Engineer: The target is a two-component response regulator protein from Pirellulaceae, possibly a single domain of it.

Target sequence: MQSLHVLVIEDDVDFANTLEMTLRASHHHVTVTHNWLSVMAKLRTDDFDLIVADVETPTGNGLTALEFLNQDDAVAKIEKVFVTGRDDAETMRRCREMNAAYLHKTPRVFAELDEFVRSICNTPARVHA

Starting minibinder: DSFALAYKIFKNFGPDELQQAVKLLEKMLFDGEGEISDIDNLDLSDKNKEKVKDFYRKMKAAQ

All structures and binding outcomes here come from computational prediction, not measurement.

Is A4P an upgrade?

Analyst: Yes, a predicted upgrade, and it becomes the incumbent. Alanine and proline both rest against target F68 from the start of binder helix 1. Proline is tolerated in a helix's first turn and may stiffen it while adding nonpolar surface.

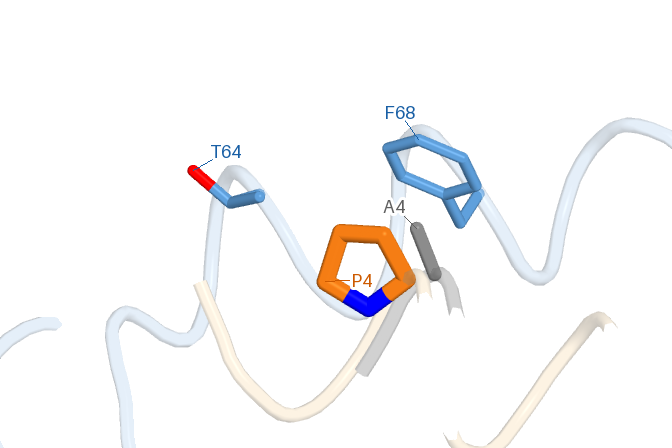
A4P near target T64 and F68, with the old side chain gray, the new one orange and target residues blue. Throughout, dashed lines are the polar contacts of just the one model drawn; the description keeps to bonds found in a majority of the models.

Engineer: How does P4W look for binding?

Analyst: Poor; predicted binding deteriorates sharply, so P4 stays. Proline sits against target F68, whereas the tryptophan mutant cannot be placed reliably. The large indole may not fit there.

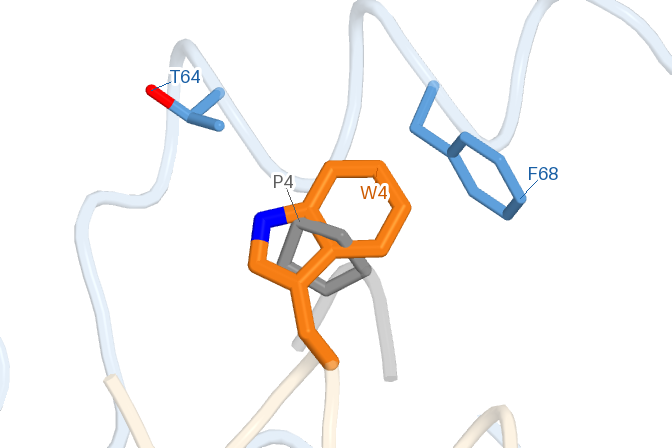
P4W beside target T64 and F68.

Engineer: How would Y7V+F13Y+P15Q+E26K change the binder's engagement with the target?

Analyst: It greatly weakens modelled engagement, leaving the binding mode uncertain. In the incumbent, Y7 lies against target F68 and L69, F13 has a backbone hydrogen bond with target R44, P15 grazes target R44 and T45, and E26 hydrogen-bonds to target N35 and S38. Shortening Y7 or reversing E26's charge could hurt, but neither is isolated.

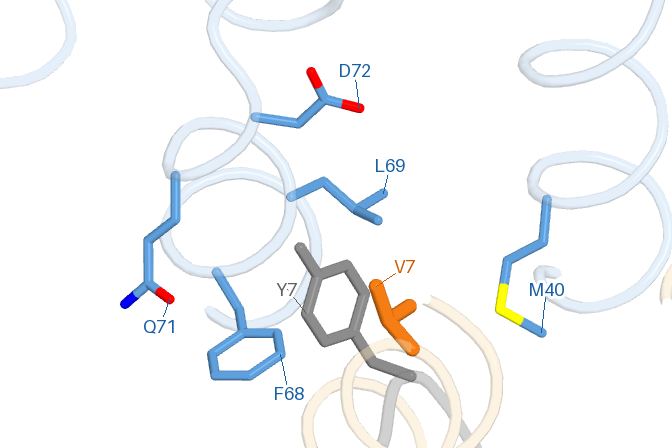
Y7V with target M40, F68, L69, Q71 and D72.

Engineer: I'd welcome your opinion on whether D1I+P4I+F13Y+F30Y pushes affinity up or down.

Analyst: Far down, by prediction. Binder residue 1 loses its faint touch on target T64, yet I4 still meets target F68, Y13 keeps the backbone bond with target R44, and Y30 stays against target N35 and T59. These contacts don't explain the drop.

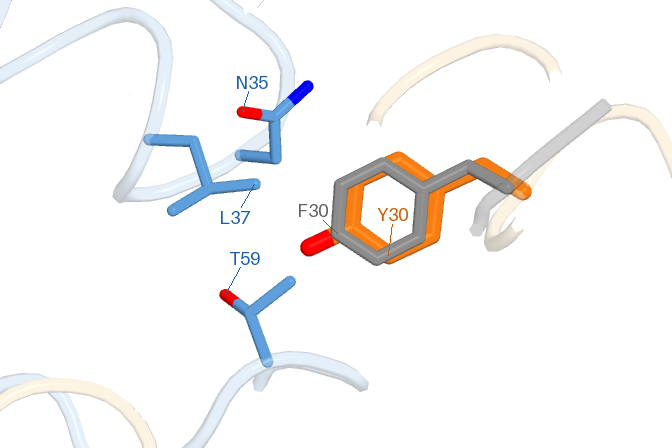
F30Y near target N35, L37 and T59.

Engineer: Say we engineered F3Y into the binder. Gain, loss, or no real change?

Analyst: A large predicted loss. Either ring, in helix 1, nestles among target W36, M40, A65, F68 and L69, but the mutant's Y7 loses contact with target F68. That pocket is hydrophobic, so burying a hydroxyl there is probably costly.

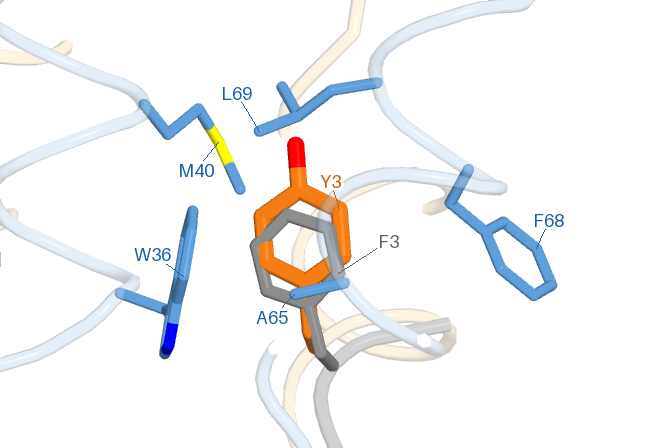
F3Y among target W36, M40, A65, F68 and L69.

Engineer: Is P4A+A6G+K11R an upgrade?

Analyst: No, a steep predicted downgrade. Alanine still meets target F68 but undoes the earlier proline gain. G6 loses a slight contact with target L37, and R11 only brushes target R44, where K11 had a backbone hydrogen bond. Glycine may also loosen helix 1, though the effects can't be separated.

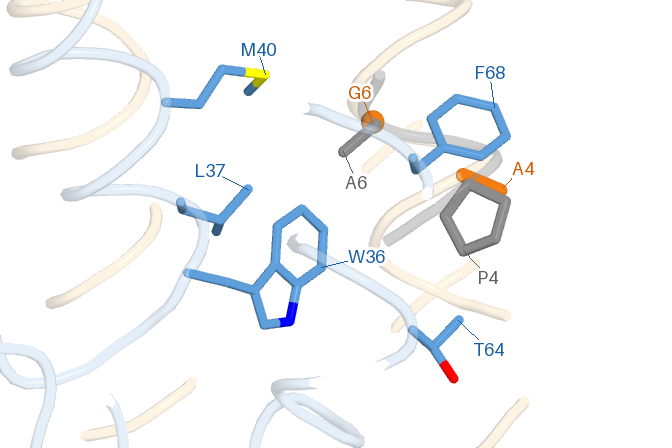
P4A and A6G with target W36, L37, M40, T64 and F68.

Engineer: How does D1Q+G14P+F30I look for binding?

Analyst: Unremarkable, with predicted binding about unchanged, so the incumbent stays. Binder residue 1 shifts its light contact from target T64 to G60, and loop residue 14 makes no lasting contact either way. I30 keeps target N35 but loses T59, suggesting the ring there is not essential.

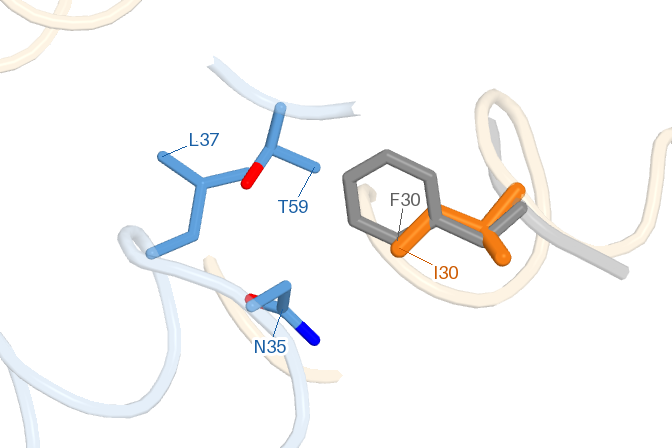
F30I near target N35, L37 and T59.

Engineer: How would P4A+Y7F+L25S+F55H change engagement?

Analyst: It weakens predicted engagement considerably. A4 and F7 still meet target F68, but residue 7 loses target L69. S25 still skims target L37, and H55 still leans on it. Surrounding that leucine with more polar groups may hurt, as may removing the proline.

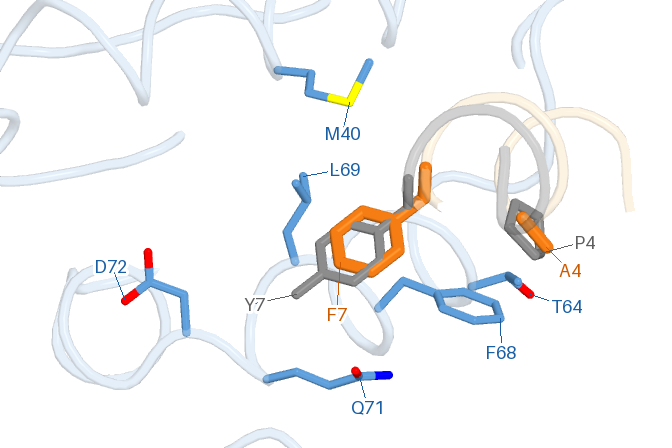
Y7F and P4A with target M40, T64, F68, L69, Q71 and D72.

Engineer: Does F13Q+L18F+E26S push affinity up or down?

Analyst: Well down in the prediction, with no dependable bound arrangement. The incumbent's L18, in helix 2, fits against target M40, A41 and R44, beside the backbone bond between F13 and R44. Phenylalanine might crowd that spot, and serine may be too short for E26's bonds to target N35 and S38.

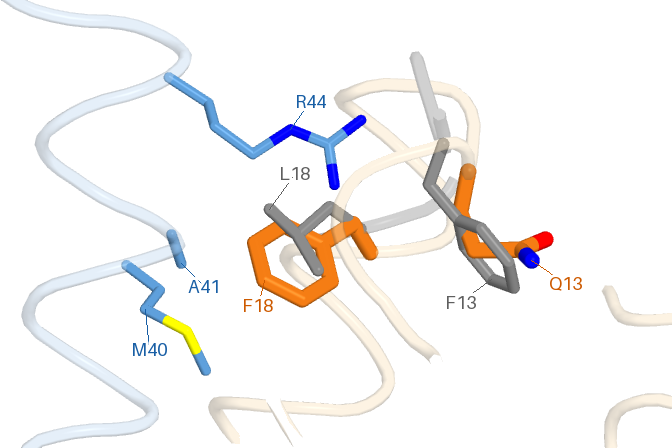
L18F and F13Q near target M40, A41 and R44.

Engineer: Say we introduced D1N+F3A+F10M. Gain, loss, or no real change?

Analyst: A heavy predicted loss, and the complex is no longer modelled convincingly. D1 only grazed target T64, while F10 covered target M40 and had a backbone bond with target R44. Stripping F3's ring from the pocket around target W36 is a likely cause, though not isolated.

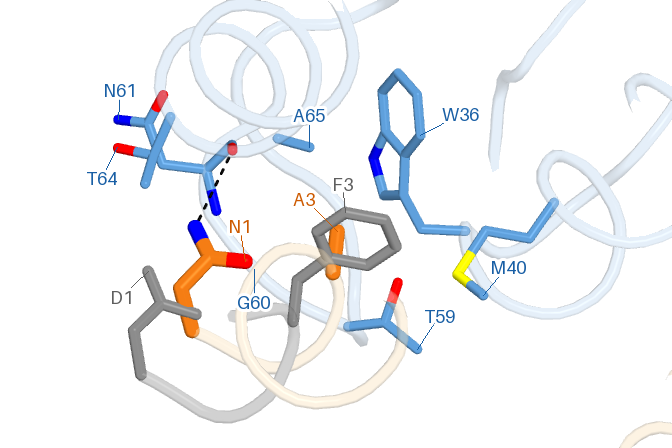
F3A and D1N with target W36, M40, T59, G60, N61, T64 and A65.

Engineer: Is D1Q+K11R+E50Q+F55Y an upgrade?

Analyst: Yes, a predicted upgrade, and all four enter the incumbent. Q1 skims target T59, G60 and N61 instead of T64. R11 trades the backbone bond with target R44 for light contact with R44 and Q71. In helix 4, residue 50 remains off the interface and Y55 keeps phenylalanine's contact with target L37. Removing two negative charges might help, but the contacts offer no clear explanation.

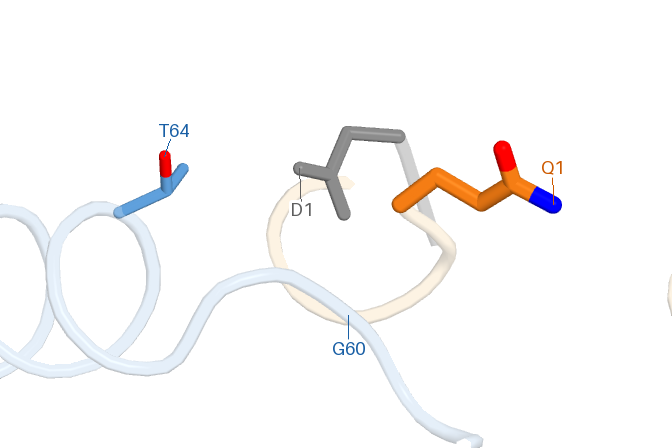
D1Q near target G60 and T64.

Engineer: How does F3W+P4V+L18V look for binding?

Analyst: Poor; computed binding falls a long way. W3 picks up target T64 but loses M40, L69 and a backbone-to-backbone hydrogen bond with T59. V4 leaves target F68, and V18 retains only target A41, giving up M40 and R44. Y7 gains target M40, but overall the hydrophobic fit seems disrupted.

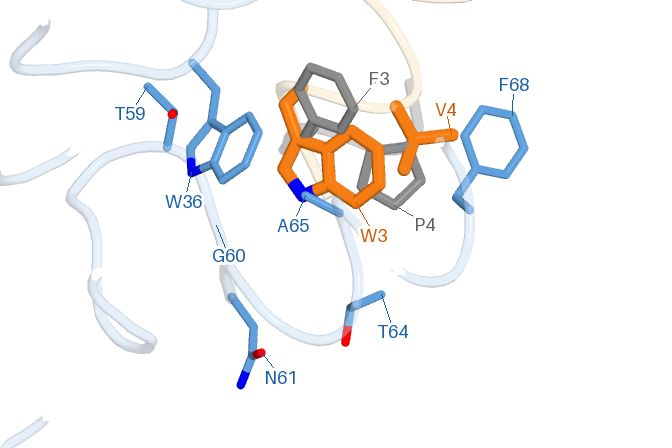
F3W and P4V with target W36, T59, G60, N61, T64, A65 and F68.

Engineer: How would G14P+P15A+Q19V change engagement?

Analyst: It strengthens predicted engagement, making this the incumbent. P14 now brushes target R44, A15 keeps a light touch on R44 but not T45, and V19 edges up to target A41 and T45, where glutamine made no lasting contact. Binder Y7 gains a hydrogen bond to target F68's backbone, and F10 shifts from target M40 to L37. Moving the proline may reshape the turn into helix 2, though credit belongs to the set.

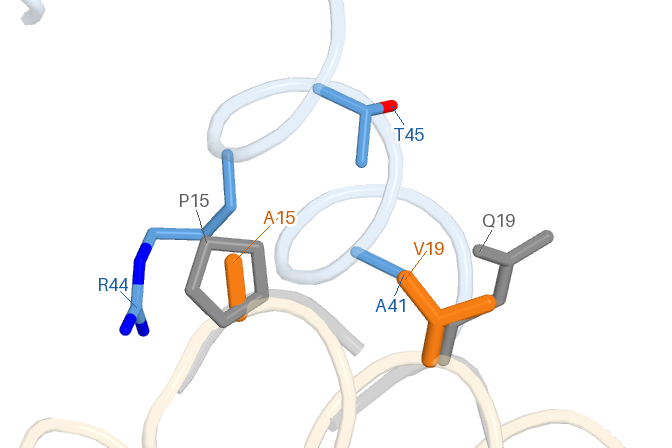
P15A and Q19V near target A41, R44 and T45.

Engineer: What's your opinion on V22N: affinity up or down?

Analyst: Sharply down, as modelled. Valine in helix 2 covers target L37 and A41. Asparagine keeps both and adds hydrogen bonds to target S38, while binder Y7 and F10 gain target M40. However, binder L25 and Y55 lose their hold on target L37, and Y7 loses its bond to target F68. The new bonds apparently cannot repay putting an amide in a greasy patch.

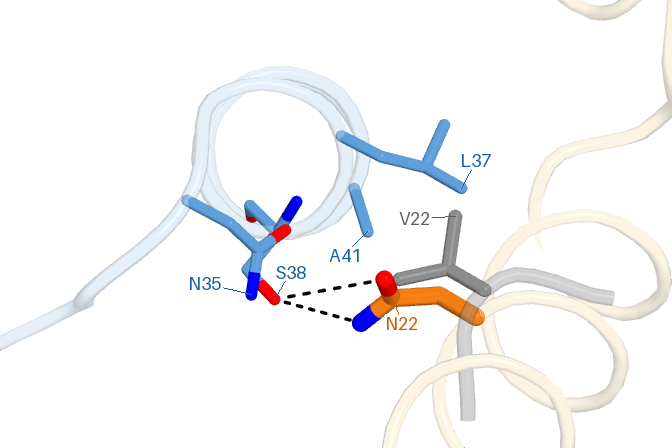
V22N with target N35, L37, S38 and A41.

Engineer: Say we made A6M+F10I+R11G+L29M. Gain, loss, or no real change?

Analyst: A large computed loss. M6 goes from slight contact to pressing on target W36, L37 and M40, M29 closes on L37, and G11 makes a backbone bond with target R44. But I10 only skims the L37 that F10 covered, Y55 loses it, and Y7's bond to target F68 goes. The methionines may displace better contacts.

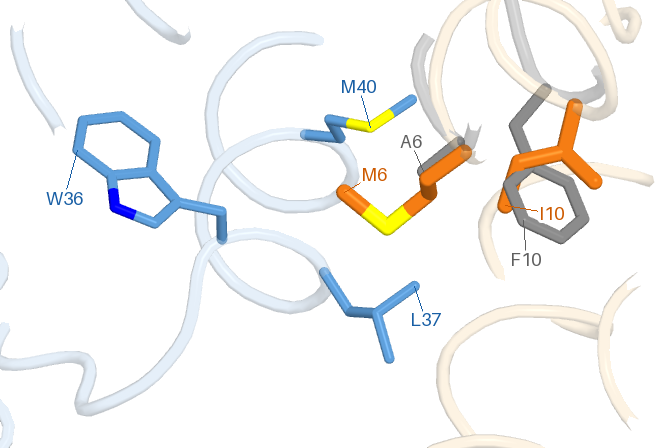
A6M and F10I near target W36, L37 and M40.

Engineer: Is A6S+P14F+V19I an upgrade?

Analyst: No, a major predicted downgrade, with no trustworthy placement on the target. The original residues make only glancing contacts: A6 with target L37 and M40, P14 with target R44, and V19 with target A41 and T45. Such contacts explain little, so the binder's own shape may be suffering.

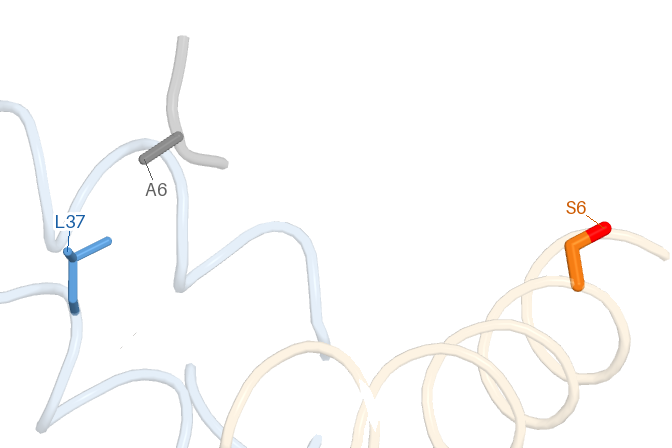
A6S near target L37, with the mutant laid onto the earlier design's pose.

Engineer: How does L25K look for binding?

Analyst: Poor; expected binding deteriorates markedly. Lysine in helix 2 still reaches target L37, like leucine, and binder V22 gains target S38. But E26 and F30 lose target N35, and Y55 loses target L37. A charge at the edge of this hydrophobic cluster probably unsettles its neighbours.

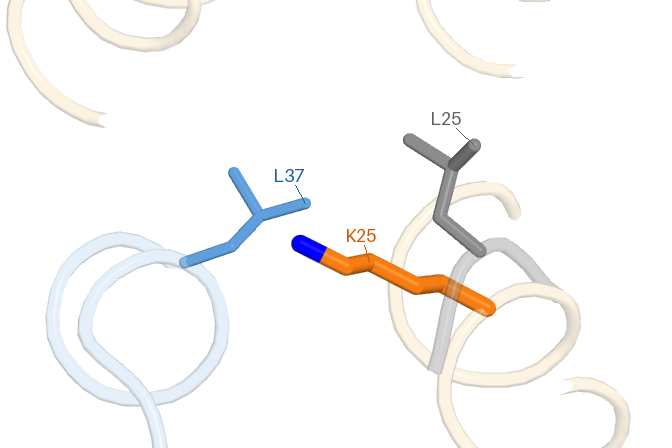
L25K beside target L37.

Engineer: Which design comes out best, and what does this target want?

Analyst: The incumbent carrying D1Q+A4P+K11R+G14P+P15A+Q19V+E50Q+F55Y, which has a confidently modelled interface and is predicted to bind far better than the start.

Final sequence: QSFPLAYKIFRNFPADELVQAVKLLEKMLFDGEGEISDIDNLDLSDKNKQKVKDYYRKMKAAQ

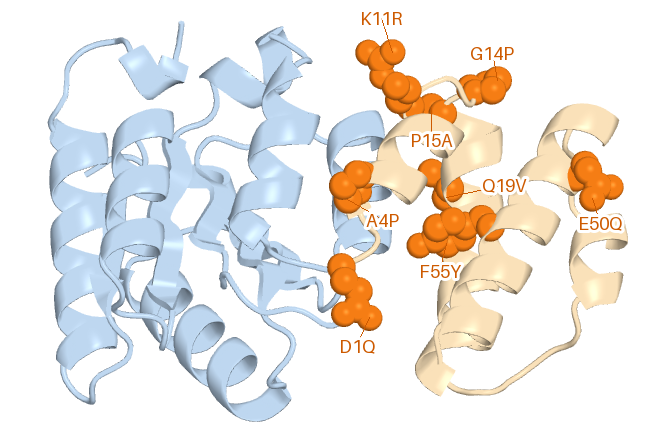
The final complex, with the target pale blue, the binder pale orange and side chains that differ from the start as orange spheres.

The predictions favor a closely fitted hydrophobic interface. Binder position 3 suits phenylalanine, set among target W36, M40, A65, F68 and L69. Position 4 suits proline against target F68, while tyrosine at 7 lies along target F68, L69 and Q71 and bonds to F68's backbone.

Target L37 is best surrounded by nonpolar or aromatic side chains, here binder F10, V22, L25 and Y55, with L18 covering target M40, A41 and R44. At the rim, binder E26 hydrogen-bonds to target N35 and S38, F30 rests on target N35 and T59, and F13 has a backbone bond with target R44, although no single substitution tests these.

The predictions argue most directly against a hydroxyl on the binder's ring at 3, tryptophan at 4, an amide at 22 and a positive charge at 25, even when the new side chain keeps the old contacts or adds hydrogen bonds.